# Side-chain substitutions in a nanobody directed at an MpsC domain protein

An arginine on a loop, beside helices rich in leucine and isoleucine, is the most distinctive residue of the site studied here. The target is a Na+-translocating membrane potential-generating system MpsC domain-containing protein from Vallitalea, possibly a single domain of it. All structures and binding effects described are computed, not measured.

Target sequence: MTKGQLEALISNKMVAFQREQLGRGAEGAKTYISNDMIVIRMKKSLTPAEKQLAMTKQGQGLIKEIRIQLESIIRPKLEELMESLTGAKVISIHNDISTKTGERIDMFIFNCNLEEQLKLD

Starting nanobody: QVQLQESGGGLVQAGGSLRLSCVASGRIDDNYLLVWFRQAPGKERKFVAAIFRRSTVYAESVKGRFTISRDNAKNTVHLQMNSLKPEDTAVYYCHSEYIITAPYYWGKGTQVTVSS

Numbering is sequential along each chain and follows no antibody scheme. Each variant is made from, and compared with, the best nanobody so far, called the template.

1. The first substitution is L to D at position 33, where the CDR1 leucine rests against target I66. Predicted affinity is much lower. No reliable complex emerges, probably because a carboxylate is costly to bury against a hydrocarbon side chain.

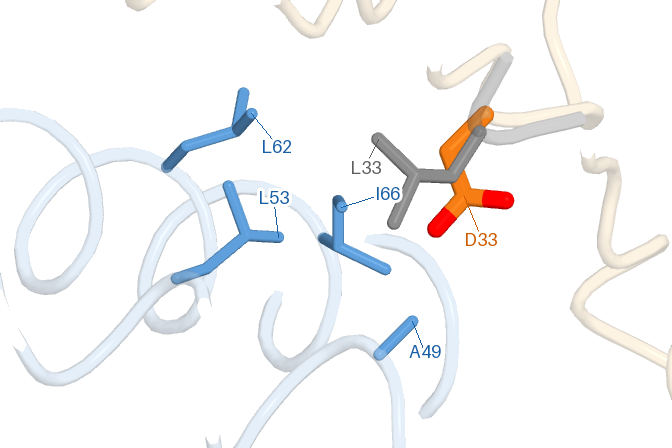
L to D at position 33 near target L53, L62 and I66, with the old side chain gray, the new one orange and target residues blue. Throughout, dashed lines are the polar contacts of just the one model drawn; some don't hold up in repeat predictions, and the text doesn't count them.

2. This variant combines N to Y at position 31, I to E at 99 and T to I at 101. N31 grazes target I73 and T101 meets L22, while I99 lies against I66, Q69, L70 and I73 and hydrogen-bonds to R24 through its backbone. The combination is expected to reduce affinity. Y31 packs against target Q69 and I73, but E99 and I101 make only faint contacts, and binder R53 and A102 lose hydrogen bonds. Charge in the greasy patch around position 99 is a plausible cause, though untested alone.

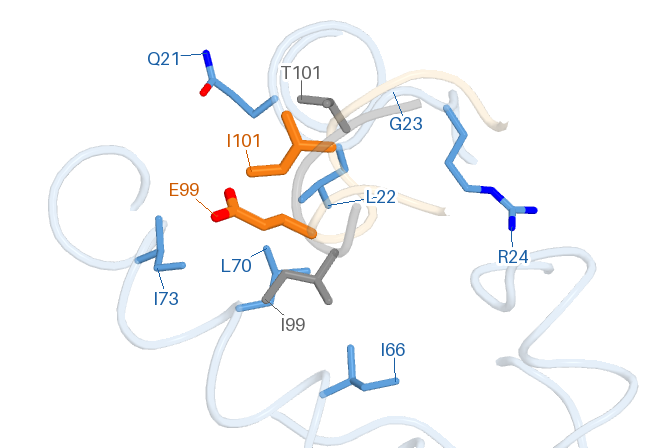
I to E at 99 and T to I at 101, with target L22, R24, I66, L70 and I73.

3. CDR3 receives E to W at position 97, I to K at 100 and Y to N at 104. E97 hydrogen-bonds to target T47 and the A49 backbone, I100 touches I73, and Y104 covers T47 and P48. Predicted affinity falls sharply. With no credible binding geometry, the effects of lost polar bonds and lost packing cannot be separated.

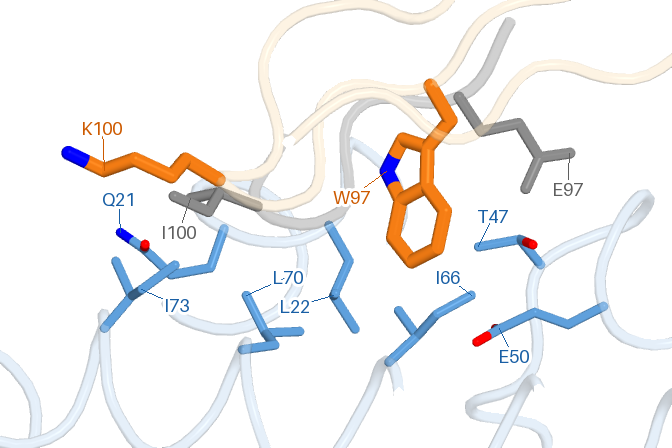
E to W at 97 and I to K at 100, with target T47, E50, L70 and I73.

4. The substitution A to R at position 50 replaces a CDR2 methyl group that just reaches target L53 and L62. It is expected to reduce affinity greatly. The complex becomes uncertain, suggesting that a long, charged side chain fits poorly beside these leucines.

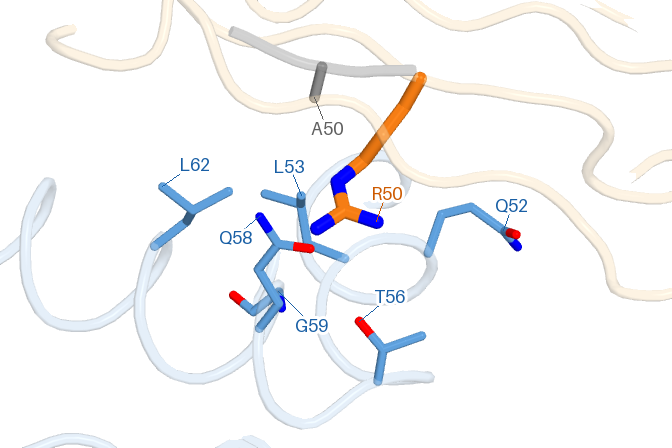
A to R at 50, with target Q52, L53 and L62.

5. Here V to I at position 35 accompanies F to P at 52 and E to T at 97. V35 brushes target A49, F52 spans L62, E65, I66 and Q69, and E97 bonds to T47 and A49. Predicted affinity is far lower, and no dependable arrangement is found. Proline may distort CDR2 as well as remove the ring, but the other substitutions could contribute.

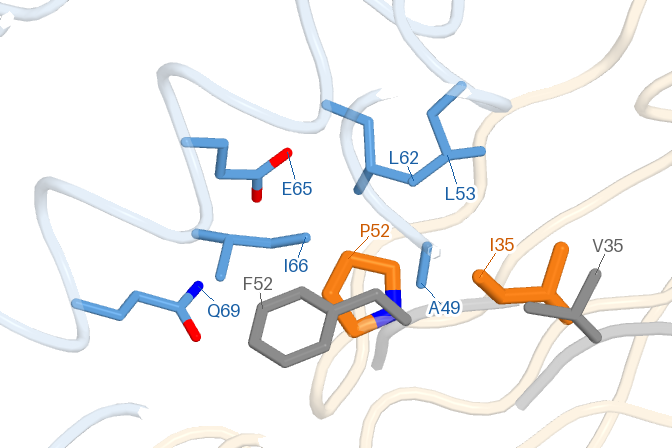
F to P at 52 and V to I at 35, with target A49, L62, E65, I66 and Q69.

6. The sole substitution, E to V at position 97, replaces the glutamate bonded to target T47 and A49. A large drop in predicted affinity follows. V97 holds no stable contact, and binder I99 loses its backbone bond to target R24. The glutamate's hydrogen bonds, which valine cannot supply, probably help position CDR3.

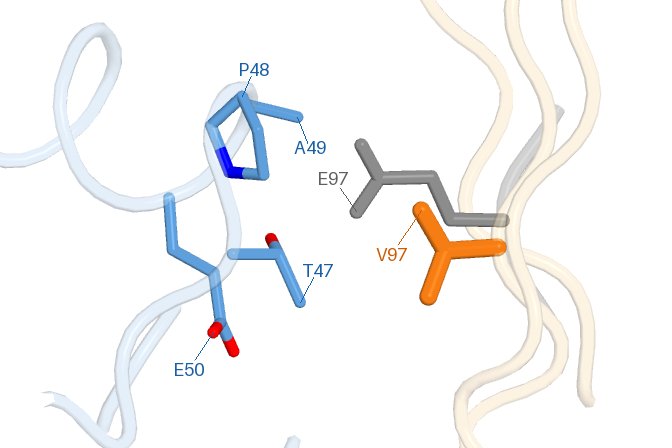
E to V at 97, with target T47, P48, A49 and E50.

7. With N to D at position 31, a CDR1 amide that grazes target I73 becomes a carboxylate. Predicted affinity is higher, and this variant becomes the template. D31 remains marginal, while the backbones of framework R45 and F47 gain hydrogen bonds to target Q52. A small shift of the whole nanobody may be responsible, since the local contacts offer no explanation.

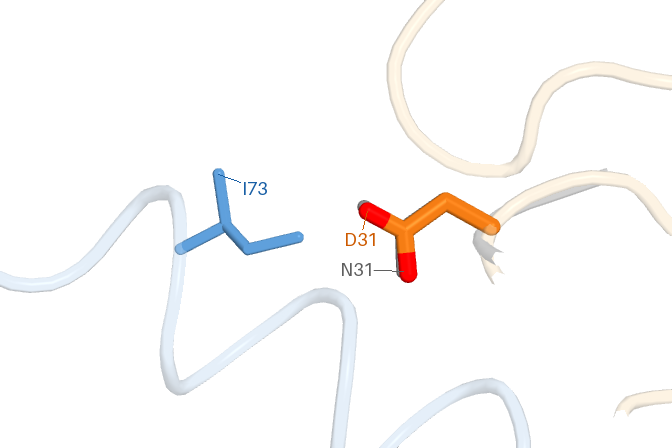
N to D at 31, with target I73.

8. The substitution R to L at position 53 removes a CDR2 arginine that packs against and hydrogen-bonds to target Q69. This is expected to reduce affinity. L53 of the binder only skims target E65 and Q69, although D31 gains a bond to Q69 and A102 meets R24. Leucine presumably lacks the reach and polarity for this polar patch.

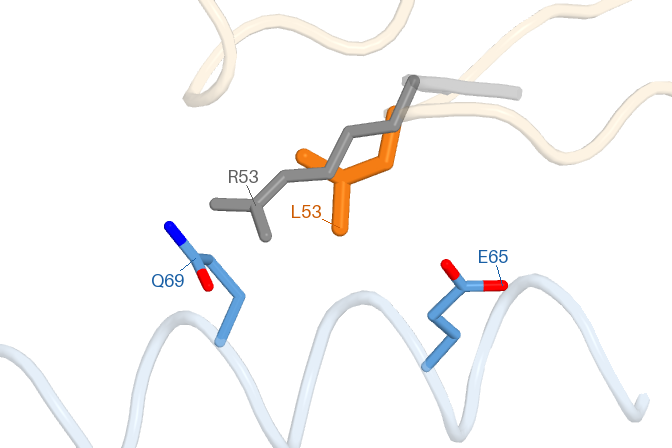
R to L at 53, with target E65 and Q69.

9. This variant carries F to L at position 52, R to L at 53 and Y to D at 104. F52 covers target L62, E65, I66 and Q69, R53 bonds to Q69, and Y104 lies on T47 and P48. Predicted affinity is much lower. L52 retains only target L62 and I66, positions 53 and 104 disengage, and binder E97 loses target A49. Thinner CDR2 coverage of the helix is a likely contributor.

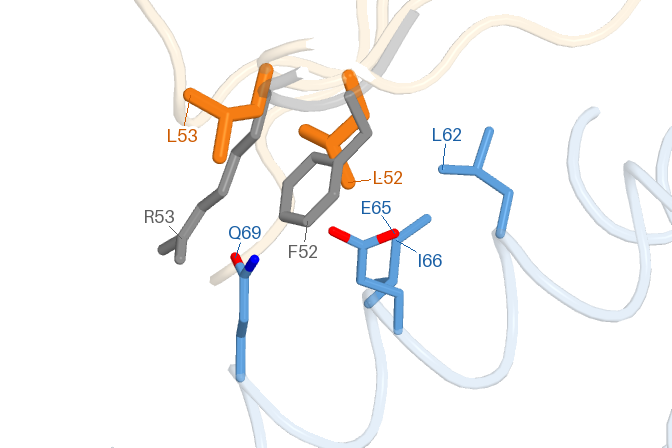
F to L at 52 and R to L at 53, with target L62, E65, I66 and Q69.

10. The substitutions are A to V at position 50, H to I at 95 and T to Q at 101. A50 lightly contacts target L53 and L62, H95 grazes A49, and T101 rests on L22. Together they are expected to reduce affinity severely. No trustworthy complex results; crowding at position 50 would agree with variant 4, but remains conjecture.

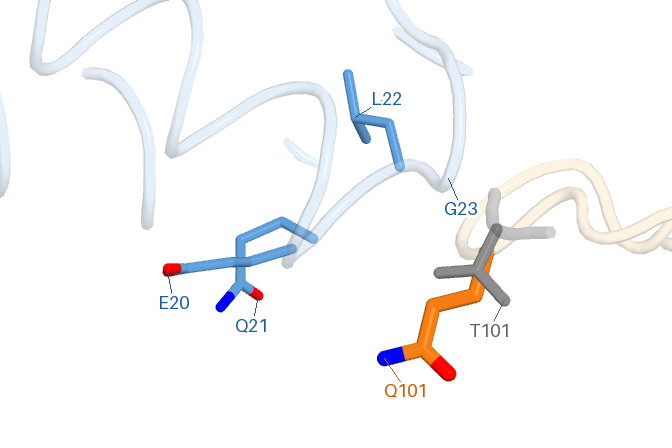
T to Q at 101, with target Q21, L22 and G23.

11. Next come F to H at position 52, S to G at 55 and Y to D at 104. F52 lies along the target helix from L62 to Q69, S55 hydrogen-bonds to E65, and Y104 meets T47 and P48. Predicted affinity drops steeply. H52 keeps only target L62 and I66, G55 cannot replace the hydroxyl bond, and D104 is disengaged. Binder R54 reaches target E65, but R53 loses its packing on Q69 and E97 loses A49. A loosened CDR2 again seems a reasonable explanation.

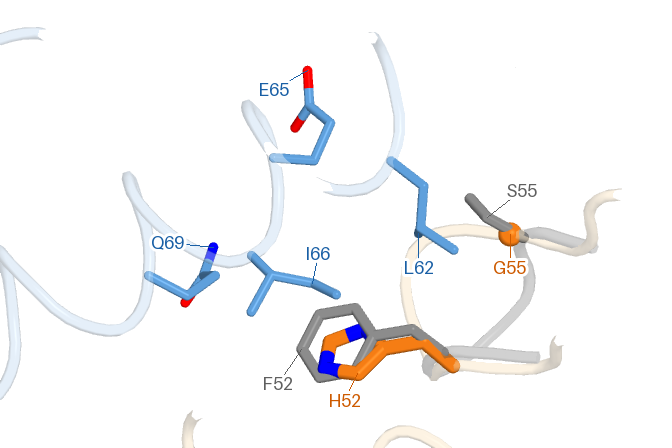
F to H at 52 and S to G at 55, with target L62, E65, I66 and Q69.

12. This variant joins S to T at position 55, V to T at 57 and E to L at 97. S55 bonds to target E65, V57 nestles among L53, Q58, G59 and L62, and E97 bonds to T47 and A49. Predicted affinity is far lower, with no convincing complex. Losing the glutamate may suffice, judging from variant 6, though a hydroxyl at 57 could also be unfavorable.

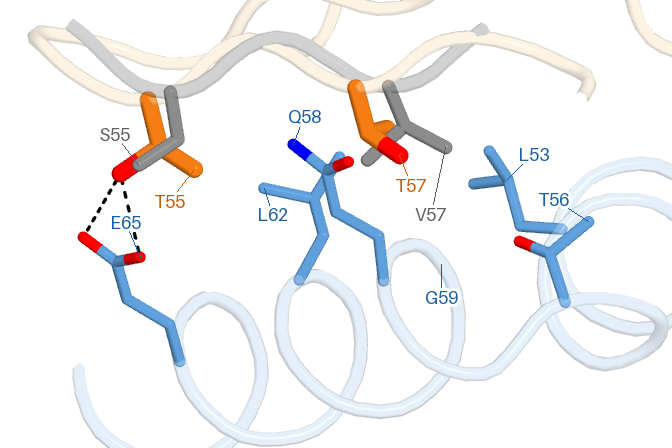
V to T at 57 and S to T at 55, with target L53, Q58, G59, L62 and E65.

13. CDR3 takes I to V at position 100, P to E at 103 and Y to D at 104. I100 contacts target L70 and I73, P103 has no lasting partner, and Y104 lies on T47 and P48. The combination is expected to enhance affinity and becomes the template. V100 keeps the packing and adds a backbone bond to target R24, while E103 and D104 make no stable contact. Binder D31 bonds to target Q69 in place of R53, and L33 gains target L53. These gains may outweigh binder F37 leaving target Q52, and E97 losing its A49 bond and nearing the like-charged target E50. No substitution can be credited individually.

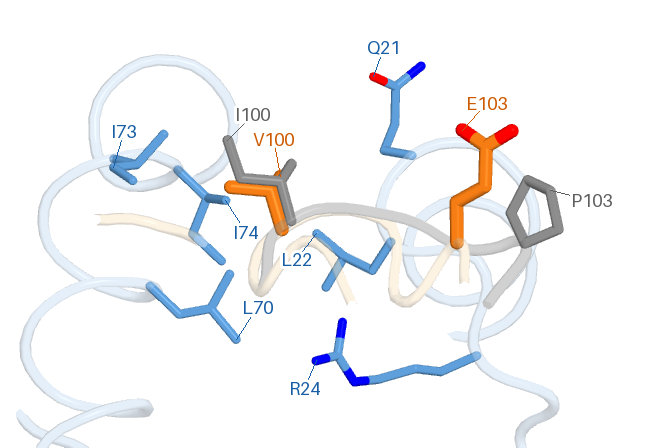
I to V at 100 and P to E at 103, with target R24, L70 and I73.

14. The substitution D to E at position 31 lengthens the acid now bonded to target Q69. Predicted affinity is essentially unchanged, and the template is retained. E31 packs against target I73 instead, while binder R53 regains its Q69 bond and F37 returns to Q52. The exchanges appear to balance.

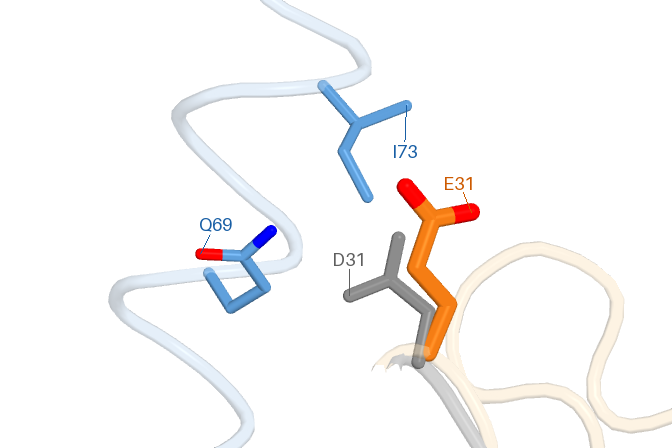
D to E at 31, with target Q69 and I73.

15. Here V to I at position 57 joins T to S at 101 and A to Y at 102. V57 sits among target L53, Q58, G59 and L62, T101 skims the stretch from Q21 to R24, and A102 touches R24. Predicted affinity is much lower. I57 loses target G59, S101 stays peripheral, and Y102 reaches R24, T47 and R67. Binder R53 again replaces D31 in bonding to target Q69. Added bulk may strain the fit, but the contacts do not explain so large a decline.

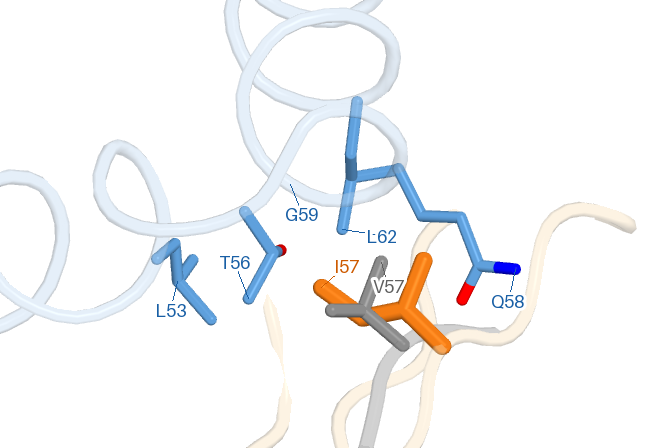
V to I at 57, with target L53, Q58, G59 and L62.

16. This variant has L to R at position 33, I to V at 99 and T to Y at 101. L33 contacts target L53 and I66, I99 packs against I66, Q69 and L70 and bonds to R24, and T101 skims the R24 loop. The set is expected to reduce affinity greatly. No reliable complex forms, consistent with the intolerance of charge at position 33 suggested by variant 1.

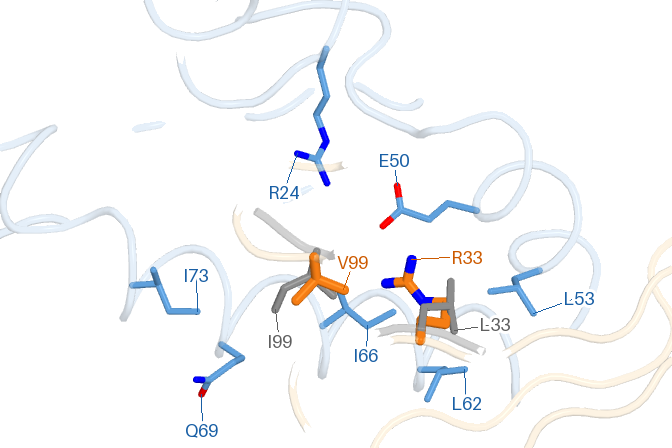
I to V at 99 and L to R at 33, laid onto the template's pose, with target R24, L53, I66 and Q69.

17. The substitutions A to M at position 50, V to M at 100 and A to T at 102 all enlarge side chains. A50 grazes target L53 and L62, V100 meets L70, I73 and R24, and A102 touches R24. Predicted affinity is far lower. The binding geometry is unresolved, so crowding, perhaps again at position 50, is only an inference.

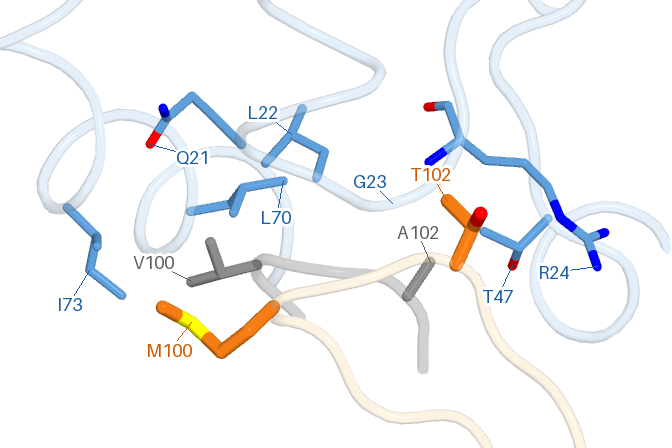
V to M at 100 and A to T at 102, with target R24, L70 and I73.

The best design is variant 13, which carries N to D at position 31, I to V at 100, P to E at 103 and Y to D at 104. Its interface is modelled with confidence, and its predicted affinity is much higher than the starting nanobody's.

Final nanobody: QVQLQESGGGLVQAGGSLRLSCVASGRIDDDYLLVWFRQAPGKERKFVAAIFRRSTVYAESVKGRFTISRDNAKNTVHLQMNSLKPEDTAVYYCHSEYIVTAEDYWGKGTQVTVSS

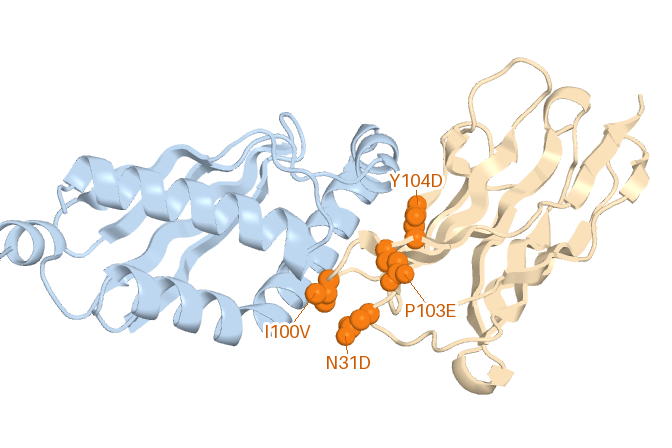
The final complex, with the target pale blue, the binder pale orange and side chains that differ from the start as orange spheres.

The predictions favor a binder that covers target L53, L62, I66, L70 and I73 with well-fitted nonpolar side chains: L33, the F52 ring, V57, I99 and V100. Around these, they favor glutamate at 97 for target T47, serine at 55 for E65, and arginine at 53 with an acid at 31 near Q69. Backbone bonds complete the modelled interface, from binder positions 99 and 100 to target R24 and from 45 and 47 to Q52. Single substitutions argue against aspartate at 33, arginine at 50, leucine at 53 and valine at 97. Combined substitutions suggest, less firmly, avoiding any charge at 33 or 99, any enlargement of A50 and any replacement of F52.